# Redesigning a minibinder for Immunity protein 22

The target is Immunity protein 22: MADKNGTRISYVEEDYLSLWLCKTESEEVLYQYVEKDYKVDDCEEIKFQLGRDFNIYWYDEDFFEASFSDSLKGWDLLEGHSYIENLLPILKEKYQDVINDTYNGVIIFYNFKYDGNVMEIKNDKYGYFRFIGSFEYQY

The starting design is a 63-residue minibinder: MYRWVRVRITLFIRRGGIEHRIYKRQLIPVRVSGDNLHEAAVERVREELSHRDYDRLEVEIVQ

Co-folded model of the target and the binder:
């Protein structure tokens, strides 16, 4: 059914990406947190757990990346994700105290500019998730 | 003949003796000439990612 409050917030925004870091017990748990569950048949219900926690109704599955590592840490955890090399100077300048060895997972939504109020989630089932920021990336 | 297939893609990137795995998903049009849909999907993904730096690629059809 349509949203009775009038408007769902859309975070779709070309040329921006939104970055989360997380700590989960496994790669499978991380993937379950972000994947859409199409068995949810209510068109008004959020179909993925990250969205339920951060109040995000939709993201483009064709423009998403994730990674998990038991061994890579800090900046090395970000290695290989599309366009992240172009952002490293900004991240190192502004977020060096945030990006540290406690995280084992990365989630990136491309063409997406999250600016909601929820910055971090401790989820008993899935782990710890922190929104880091939204960044312009196309250049 | 093209069929639309949703795939999970894993990129394997070796850095300093450690293998990093990057997951993505895509809905891709796959040209199928009657044989193996999986092989055709892998070939299409290789074409889509020909500019990307990786050492190994895995593709799974996920519906």
């Amino acid at each position: 059914m349509a949203d009775k409050n009038g408007t769902r917030i859309s975070y779709v925004e070309e040329d921006y990406l939104s970055l989360w870091l997380c700590k989960t017990e496994s790669e499978e748990v991380l993937y379950q947190y972000v994947e859409k569950d199409y068995k949810v048949d209510d068109c008004e219900e959020i179909k993925f757990q990250l969205g339920r926690d951060f109040n995000i109704y939709w993201y483009d599955e064709d423009f998403f990346e994730a990674s998990f590592s038991d061994s890579l840490k800090g900046w090395d955890l970000l290695e290989g994700h599309s366009y992240i090399e172009n952002l490293l100077p900004i991240l190192k300048e502004k977020y060096q105290d945030v990006i540290n060895d406690t995280y084992n997972g990365v989630i990136i939504f491309y063409n997406f500019k999250y600016d909601g109020n929820v910055m971090e989630i401790k989820n008993d089932k899935y782990g710890y998730f922190r929104f880091i920021g939204s960044f312009e990336y196309q250049y | 003949m093209y069929r639309w297939v949703r795939v999970r893609i894993t990129l394997f990137i070796r850095r300093g003796g450690i293998e990093h795995r990057i997951y993505k998903r895509q809905l891709i049009p796959v040209r199928v000439s009657g044989d193996n849909l999986h092989e055709a999907a892998v070939e299409r993904v290789r074409e889509e990612l020909s500019h990307r730096d990786y050492d190994r690629l895995e593709v799974e059809i996920v519906q």

Every structure and every effect on binding described here comes from a prediction model, not a laboratory measurement.

## Trial 1: R52L

With R52L, the binder's predicted affinity for the target falls. From a binder loop, R52 forms a salt bridge with target E65 and hydrogen-bonds to S82 and the G80 backbone. Leucine has neither the charge nor the side-chain donors for those bonds, which may explain the loss, though the mutant's pose is too uncertain to tell. The starting design remains the running best.

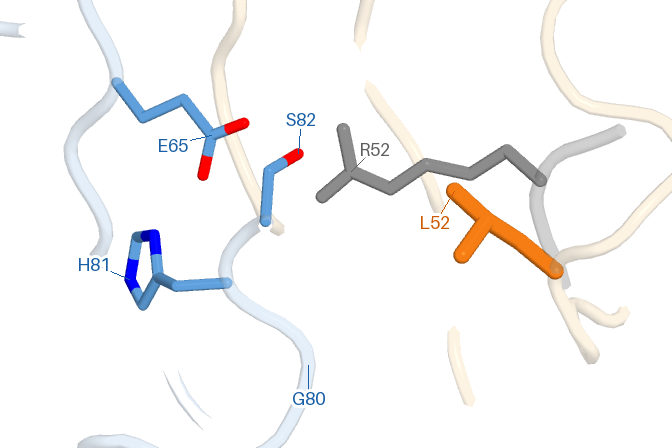
R52L, with the old side chain in gray, the new one in orange, and target residues E65, G80, H81 and S82 in blue. Throughout, dashed lines are the polar contacts of just the one model drawn; a bond that most other predictions lack is treated as absent in the text.

## Trial 2: H20Q

Following H20Q, the binder is expected to hold the target more tightly. At this position on the binder's second strand, glutamine does what histidine did, resting against target L72 and hydrogen-bonding to the L77 backbone. Elsewhere, binder R15 gains a hydrogen bond to the backbone of target D76. The flexible amide may let this region settle into a better fit. H20Q joins the running best.

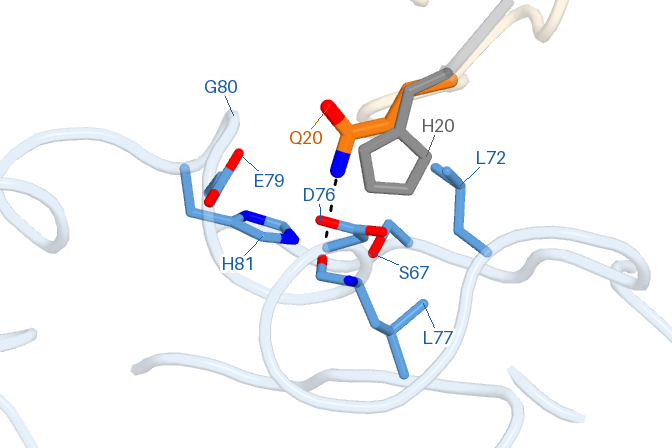
H20Q among target residues including L72, D76 and L77.

## Trial 3: R21K and Y23K

With R21K and Y23K introduced, the modelled affinity drops. Both sit on the second strand. Binder K21 preserves the salt bridge to target E27. Binder K23 keeps the contact with target Y31 and the backbone pairing with A66, but gives up the tyrosine's packing against E35, F64 and A66 and its hydrogen bond to E35. Binder K24 also loses its salt bridge to target E65. The missing ring is a plausible cause, but the mutations are not tested separately. Neither is kept.

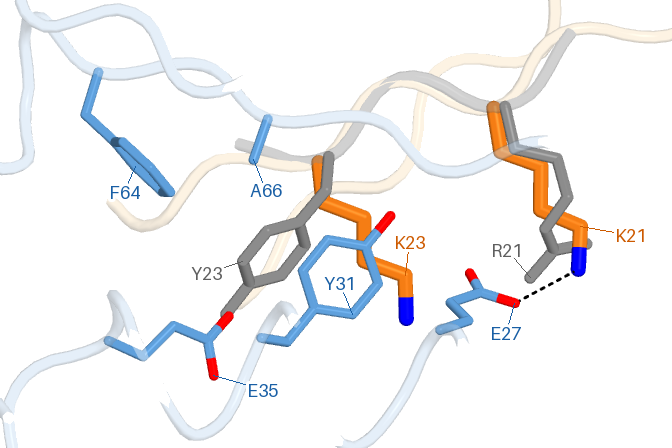
R21K and Y23K beside target E27, Y31, E35, F64 and A66.

## Trial 4: I22L

Under I22L, the computed affinity moves sharply downward. On the second strand, binder I22 nestles against target E65, G80 and H81. Leucine is just as large and similarly hydrophobic, but branches farther from the backbone. The mutant cannot be placed reliably on the target, so a need for isoleucine's particular shape is only an inference. I22 stays.

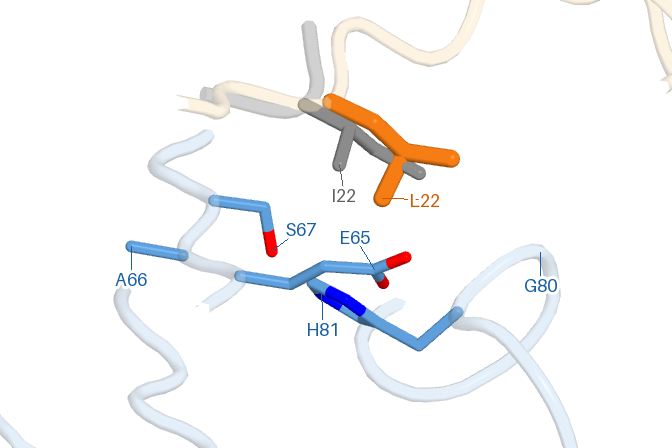
I22L near target E65, A66, S67, G80 and H81.

## Trial 5: R21H

The R21H variant gives a predicted loss of affinity. Binder R21 reaches from the second strand to form a salt bridge with target E27, whereas histidine only grazes E27, A66, S67 and F68. Being shorter and mostly uncharged at neutral pH, it is probably a poor partner for the glutamate. The running best keeps R21.

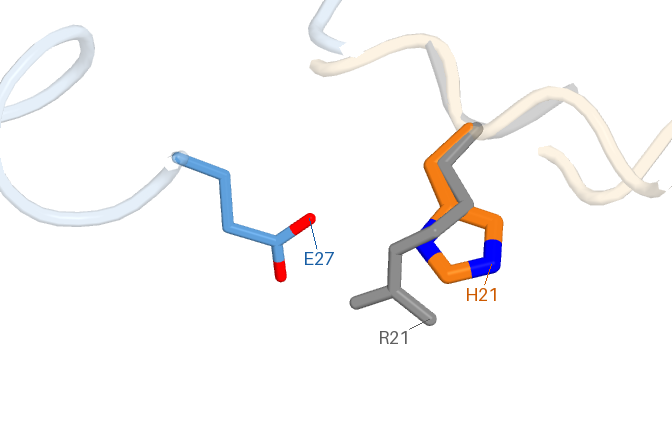
R21H beside target E27.

## Trial 6: I22V

With I22V, the predicted affinity falls steeply. Valine still touches target E65 and H81 but no longer reaches G80, and the salt bridge from binder K24 to target E65 disappears. Valine shares isoleucine's branching but is a carbon shorter. Together with I22L, this suggests that the site needs both the length and the shape of isoleucine, which is retained.

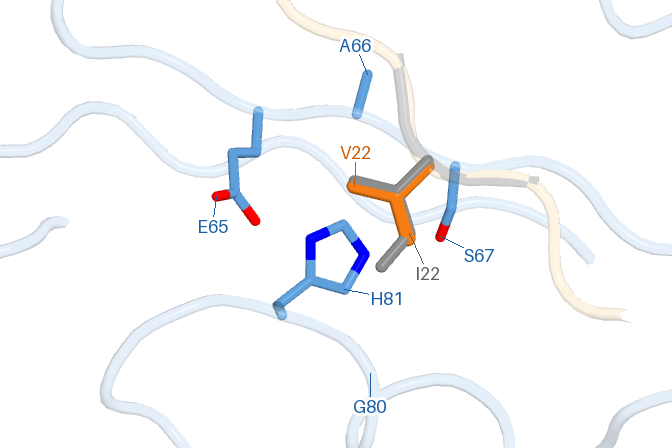
I22V with target residues including E65, G80 and H81.

## Trial 7: R52W

Following R52W, the binder is expected to bind far less tightly. Tryptophan puts a bulky, neutral ring system in the loop where arginine bonds to target E65, G80 and S82. Lost charge and crowding could both contribute, but there is no dependable model of this complex to confirm either. The mutation is discarded.

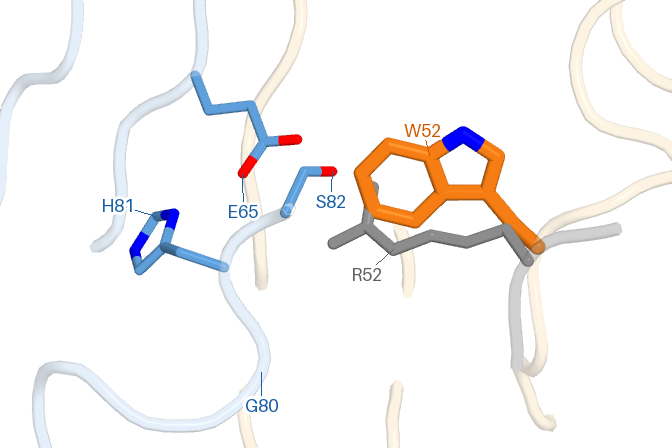
R52W near target E65, G80, H81 and S82.

## Trial 8: L27K

With L27K introduced, the computed affinity holds roughly steady. This second-strand residue hydrogen-bonds to target D62 through its own backbone, and lysine does the same. That likely explains the tolerance: the contact needs no particular side chain, and the added charge finds no salt bridge. The running best keeps L27.

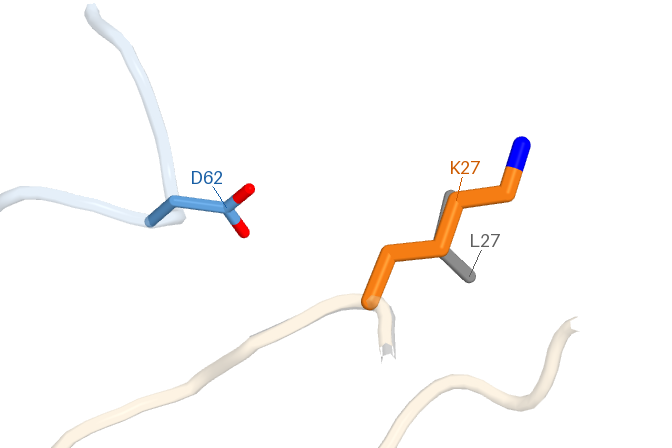
L27K beside target D62.

## Trial 9: Y23N

Under Y23N, the modelled affinity moves far downward. Asparagine keeps the backbone pairing with target A66 and the contact with Y31, even adding a hydrogen bond to Y31. However, the packing against target E35, F64 and A66 goes, along with the hydrogen bond to E35 and binder K24's salt bridge to target E65. A small amide apparently cannot replace the broad aromatic surface, and Y23 stays.

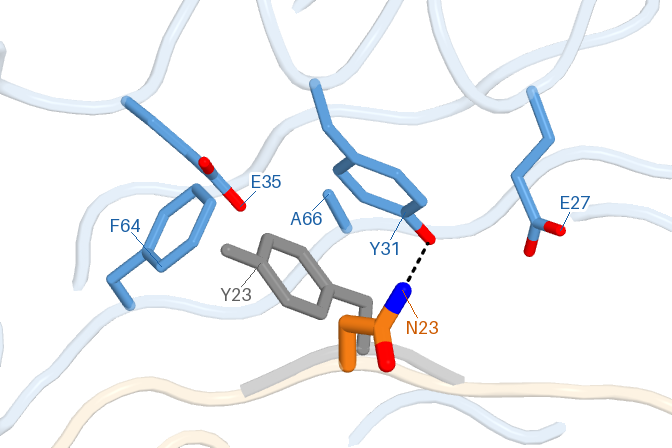
Y23N among target E27, Y31, E35, F64 and A66.

## Trial 10: I13V

The I13V variant shows a predicted drop in affinity. On the first strand, binder I13 only brushes target G80, and the shorter valine makes no lasting contact at all. Binder R25 also stops packing against target F64. So light a touch hardly explains the result, though I13 may help position its neighbours. It is retained.

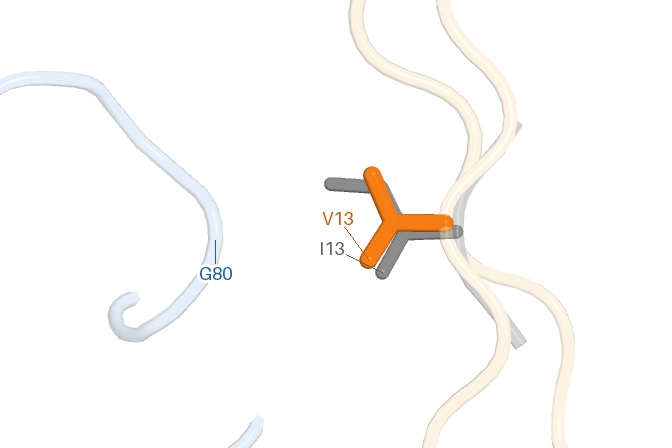
I13V near target G80.

## Trial 11: K24V

With K24V, the expected affinity falls a long way. On the second strand, valine lies against target E65 but cannot form lysine's salt bridge with it. Next door, binder R25 loses its salt bridge to target E35 and its packing against F64. The size of the loss may reflect both this wider disturbance and a greasy side chain facing an acid. K24 stays.

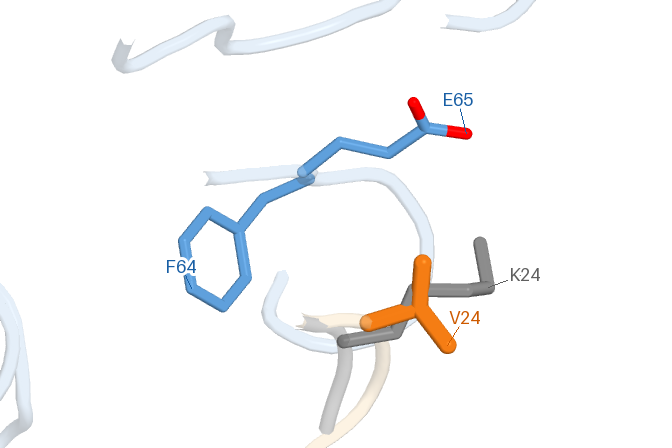
K24V beside target F64 and E65.

## Trial 12: Y23G and R25L

Following Y23G and R25L, the binder is predicted to bind less tightly. Of the tyrosine's contacts, glycine retains only the backbone pairing with target A66. Farther along the second strand, binder L25 still leans on target E35 and F64, but arginine's salt bridges to E35 and E61 vanish. Binder R8 gains one with target E28.

The loss is milder than with Y23N, even though the whole side chain is gone. R25L or the new bridge might compensate, but this trial cannot separate the effects. Neither mutation is carried forward.

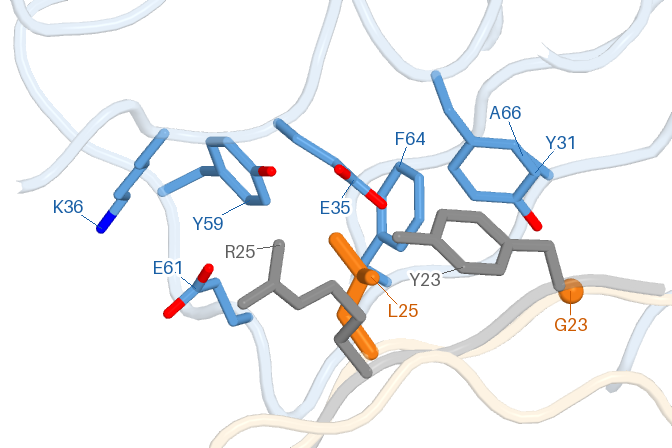
Y23G and R25L with target residues including Y31, E35, E61, F64 and A66.

## Trial 13: M1G and T10V

With M1G and T10V introduced, the predicted affinity rises. Neither first-strand position makes a persistent contact with the target before or after, so the contacts do not explain the gain. Valine suits strands and might steady the fold, but neither mutation can be credited alone. Both join H20Q in the running best.

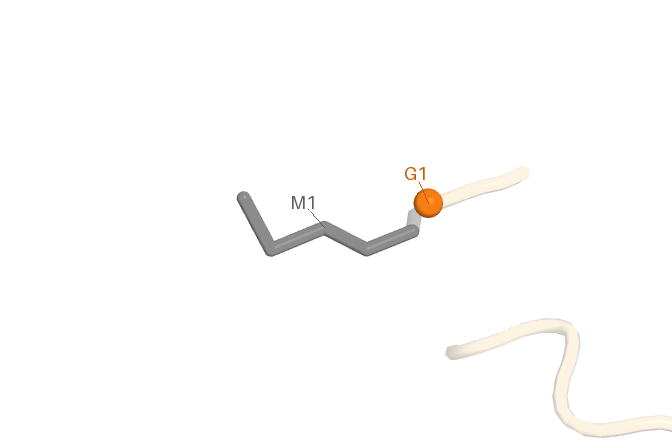
M1G, with no target residue close enough to be drawn.

## Trial 14: R25E

Under R25E, the computed affinity moves upward. Reversing this second-strand charge removes the salt bridges and packing with target E35 and E61. Glutamate keeps the contact with target F64 and adds a hydrogen bond to Y38, while binder V62, on the third strand, also comes to rest against Y38.

Elsewhere, binder R6 trades its salt bridge with target E61 for packing, binder I13 leaves target G80, and binder K24 loses its bridge to target E65. Engaging Y38 seems to outweigh these losses, even on such an acidic surface. R25E enters the running best.

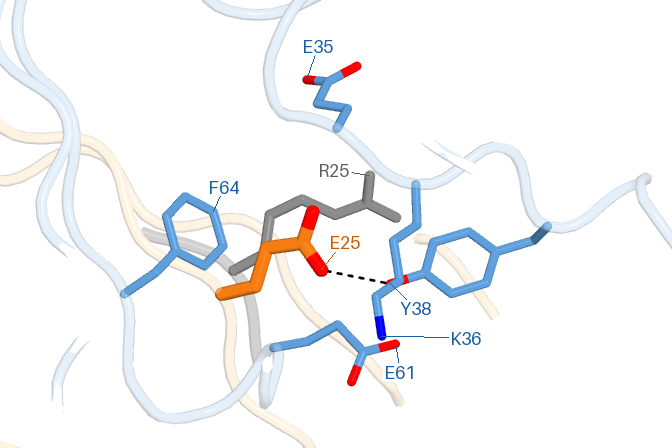
R25E among target E35, K36, Y38, E61 and F64.

## Trial 15: R15E

The R15E variant brings a large predicted loss of affinity. From the first strand, binder R15 hydrogen-bonds to the backbone of target D76 and lies against E79. Glutamate loses that bond and places a negative charge near E79, so repulsion probably adds to the cost. The running best keeps R15.

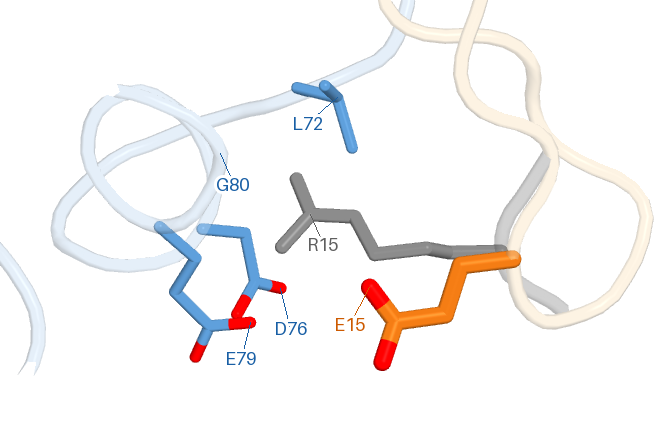
R15E near target L72, D76, E79 and G80.

## Trial 16: R6H

With R6H, the modelled affinity declines. On the first strand, binder R6 touches target Y38 and E61 and forms a salt bridge with D62. Histidine keeps only the Y38 contact, presumably lacking the reach and charge for the rest. Binder K24 regains its salt bridge and packing with target E65, but that does not make up the difference. R6 stays.

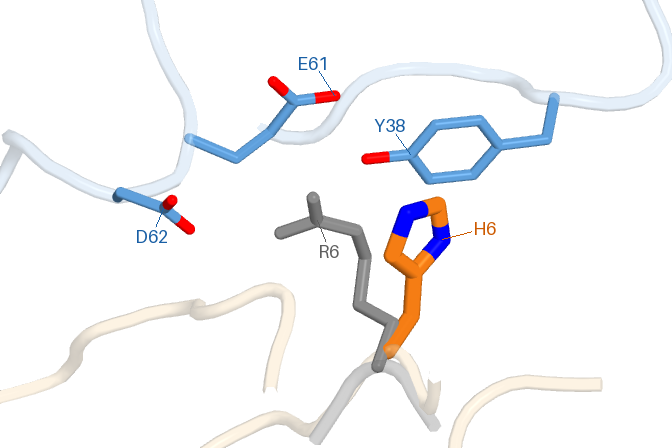
R6H beside target Y38, E61 and D62.

## Trial 17: R52Y

Following R52Y, the binder is expected to hold the target less tightly. Tyrosine merely skims target S82, and the loop arginine's bonds to E65, G80 and S82 are lost. Binder R6 gains a hydrogen bond to target Y38, and binder K24 again pairs with target E65, but these apparently cannot replace arginine's polar network. The mutation is not kept.

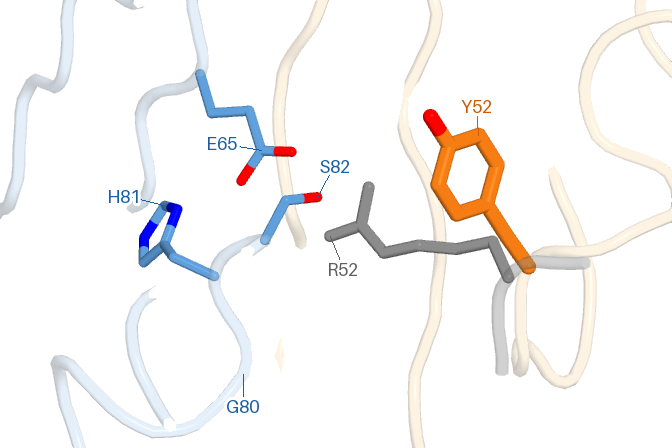
R52Y with target E65, G80, H81 and S82.

## The final design

The best design overall comes from trial 14 and carries M1G, T10V, H20Q and R25E. It is predicted to bind far better than the starting design, and its interface is modelled with confidence.

Its sequence is: GYRWVRVRIVLFIRRGGIEQRIYKEQLIPVRVSGDNLHEAAVERVREELSHRDYDRLEVEIVQ

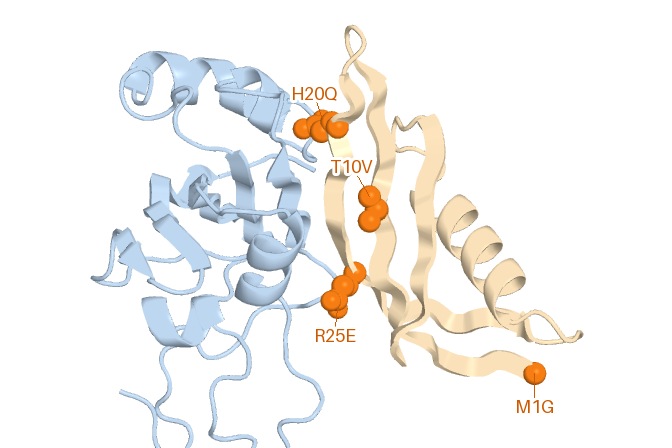
The whole final complex, with the target in pale blue, the binder in pale orange, and side chains that differ from the start as orange spheres.

## What this target wants from a binder

The predictions favor a binder whose second strand pairs with the target backbone at A66 and presents closely fitting side chains. Binder position 22 wants isoleucine against target E65, G80 and H81. Binder position 23 does best with tyrosine, which spreads over target Y31, F64 and A66 and hydrogen-bonds to E35.

Around that core, they favor long, positive side chains. Binder R52 links target E65, G80 and S82, while binder R21 pairs with target E27, binder R6 with target D62, and binder R15 with the backbone of target D76. Lysine is much preferred to valine at binder position 24, although its salt bridge is absent from the final design. Binder R8 and I18 also contact the target, at E35 and L72 respectively, but no trial varies them.

Positive charge is not favored everywhere. At binder position 25, a glutamate that hydrogen-bonds to target Y38 does better than arginine, and lysine adds nothing evident at position 27. Binder position 20 prefers glutamine to histidine beside target L72 and L77.

The predictions argue against reshaping binder I22, shortening I13, removing the ring of Y23, swapping R6 or R21 for histidine, putting a hydrophobic or aromatic residue at position 52, or placing an acid next to target E79.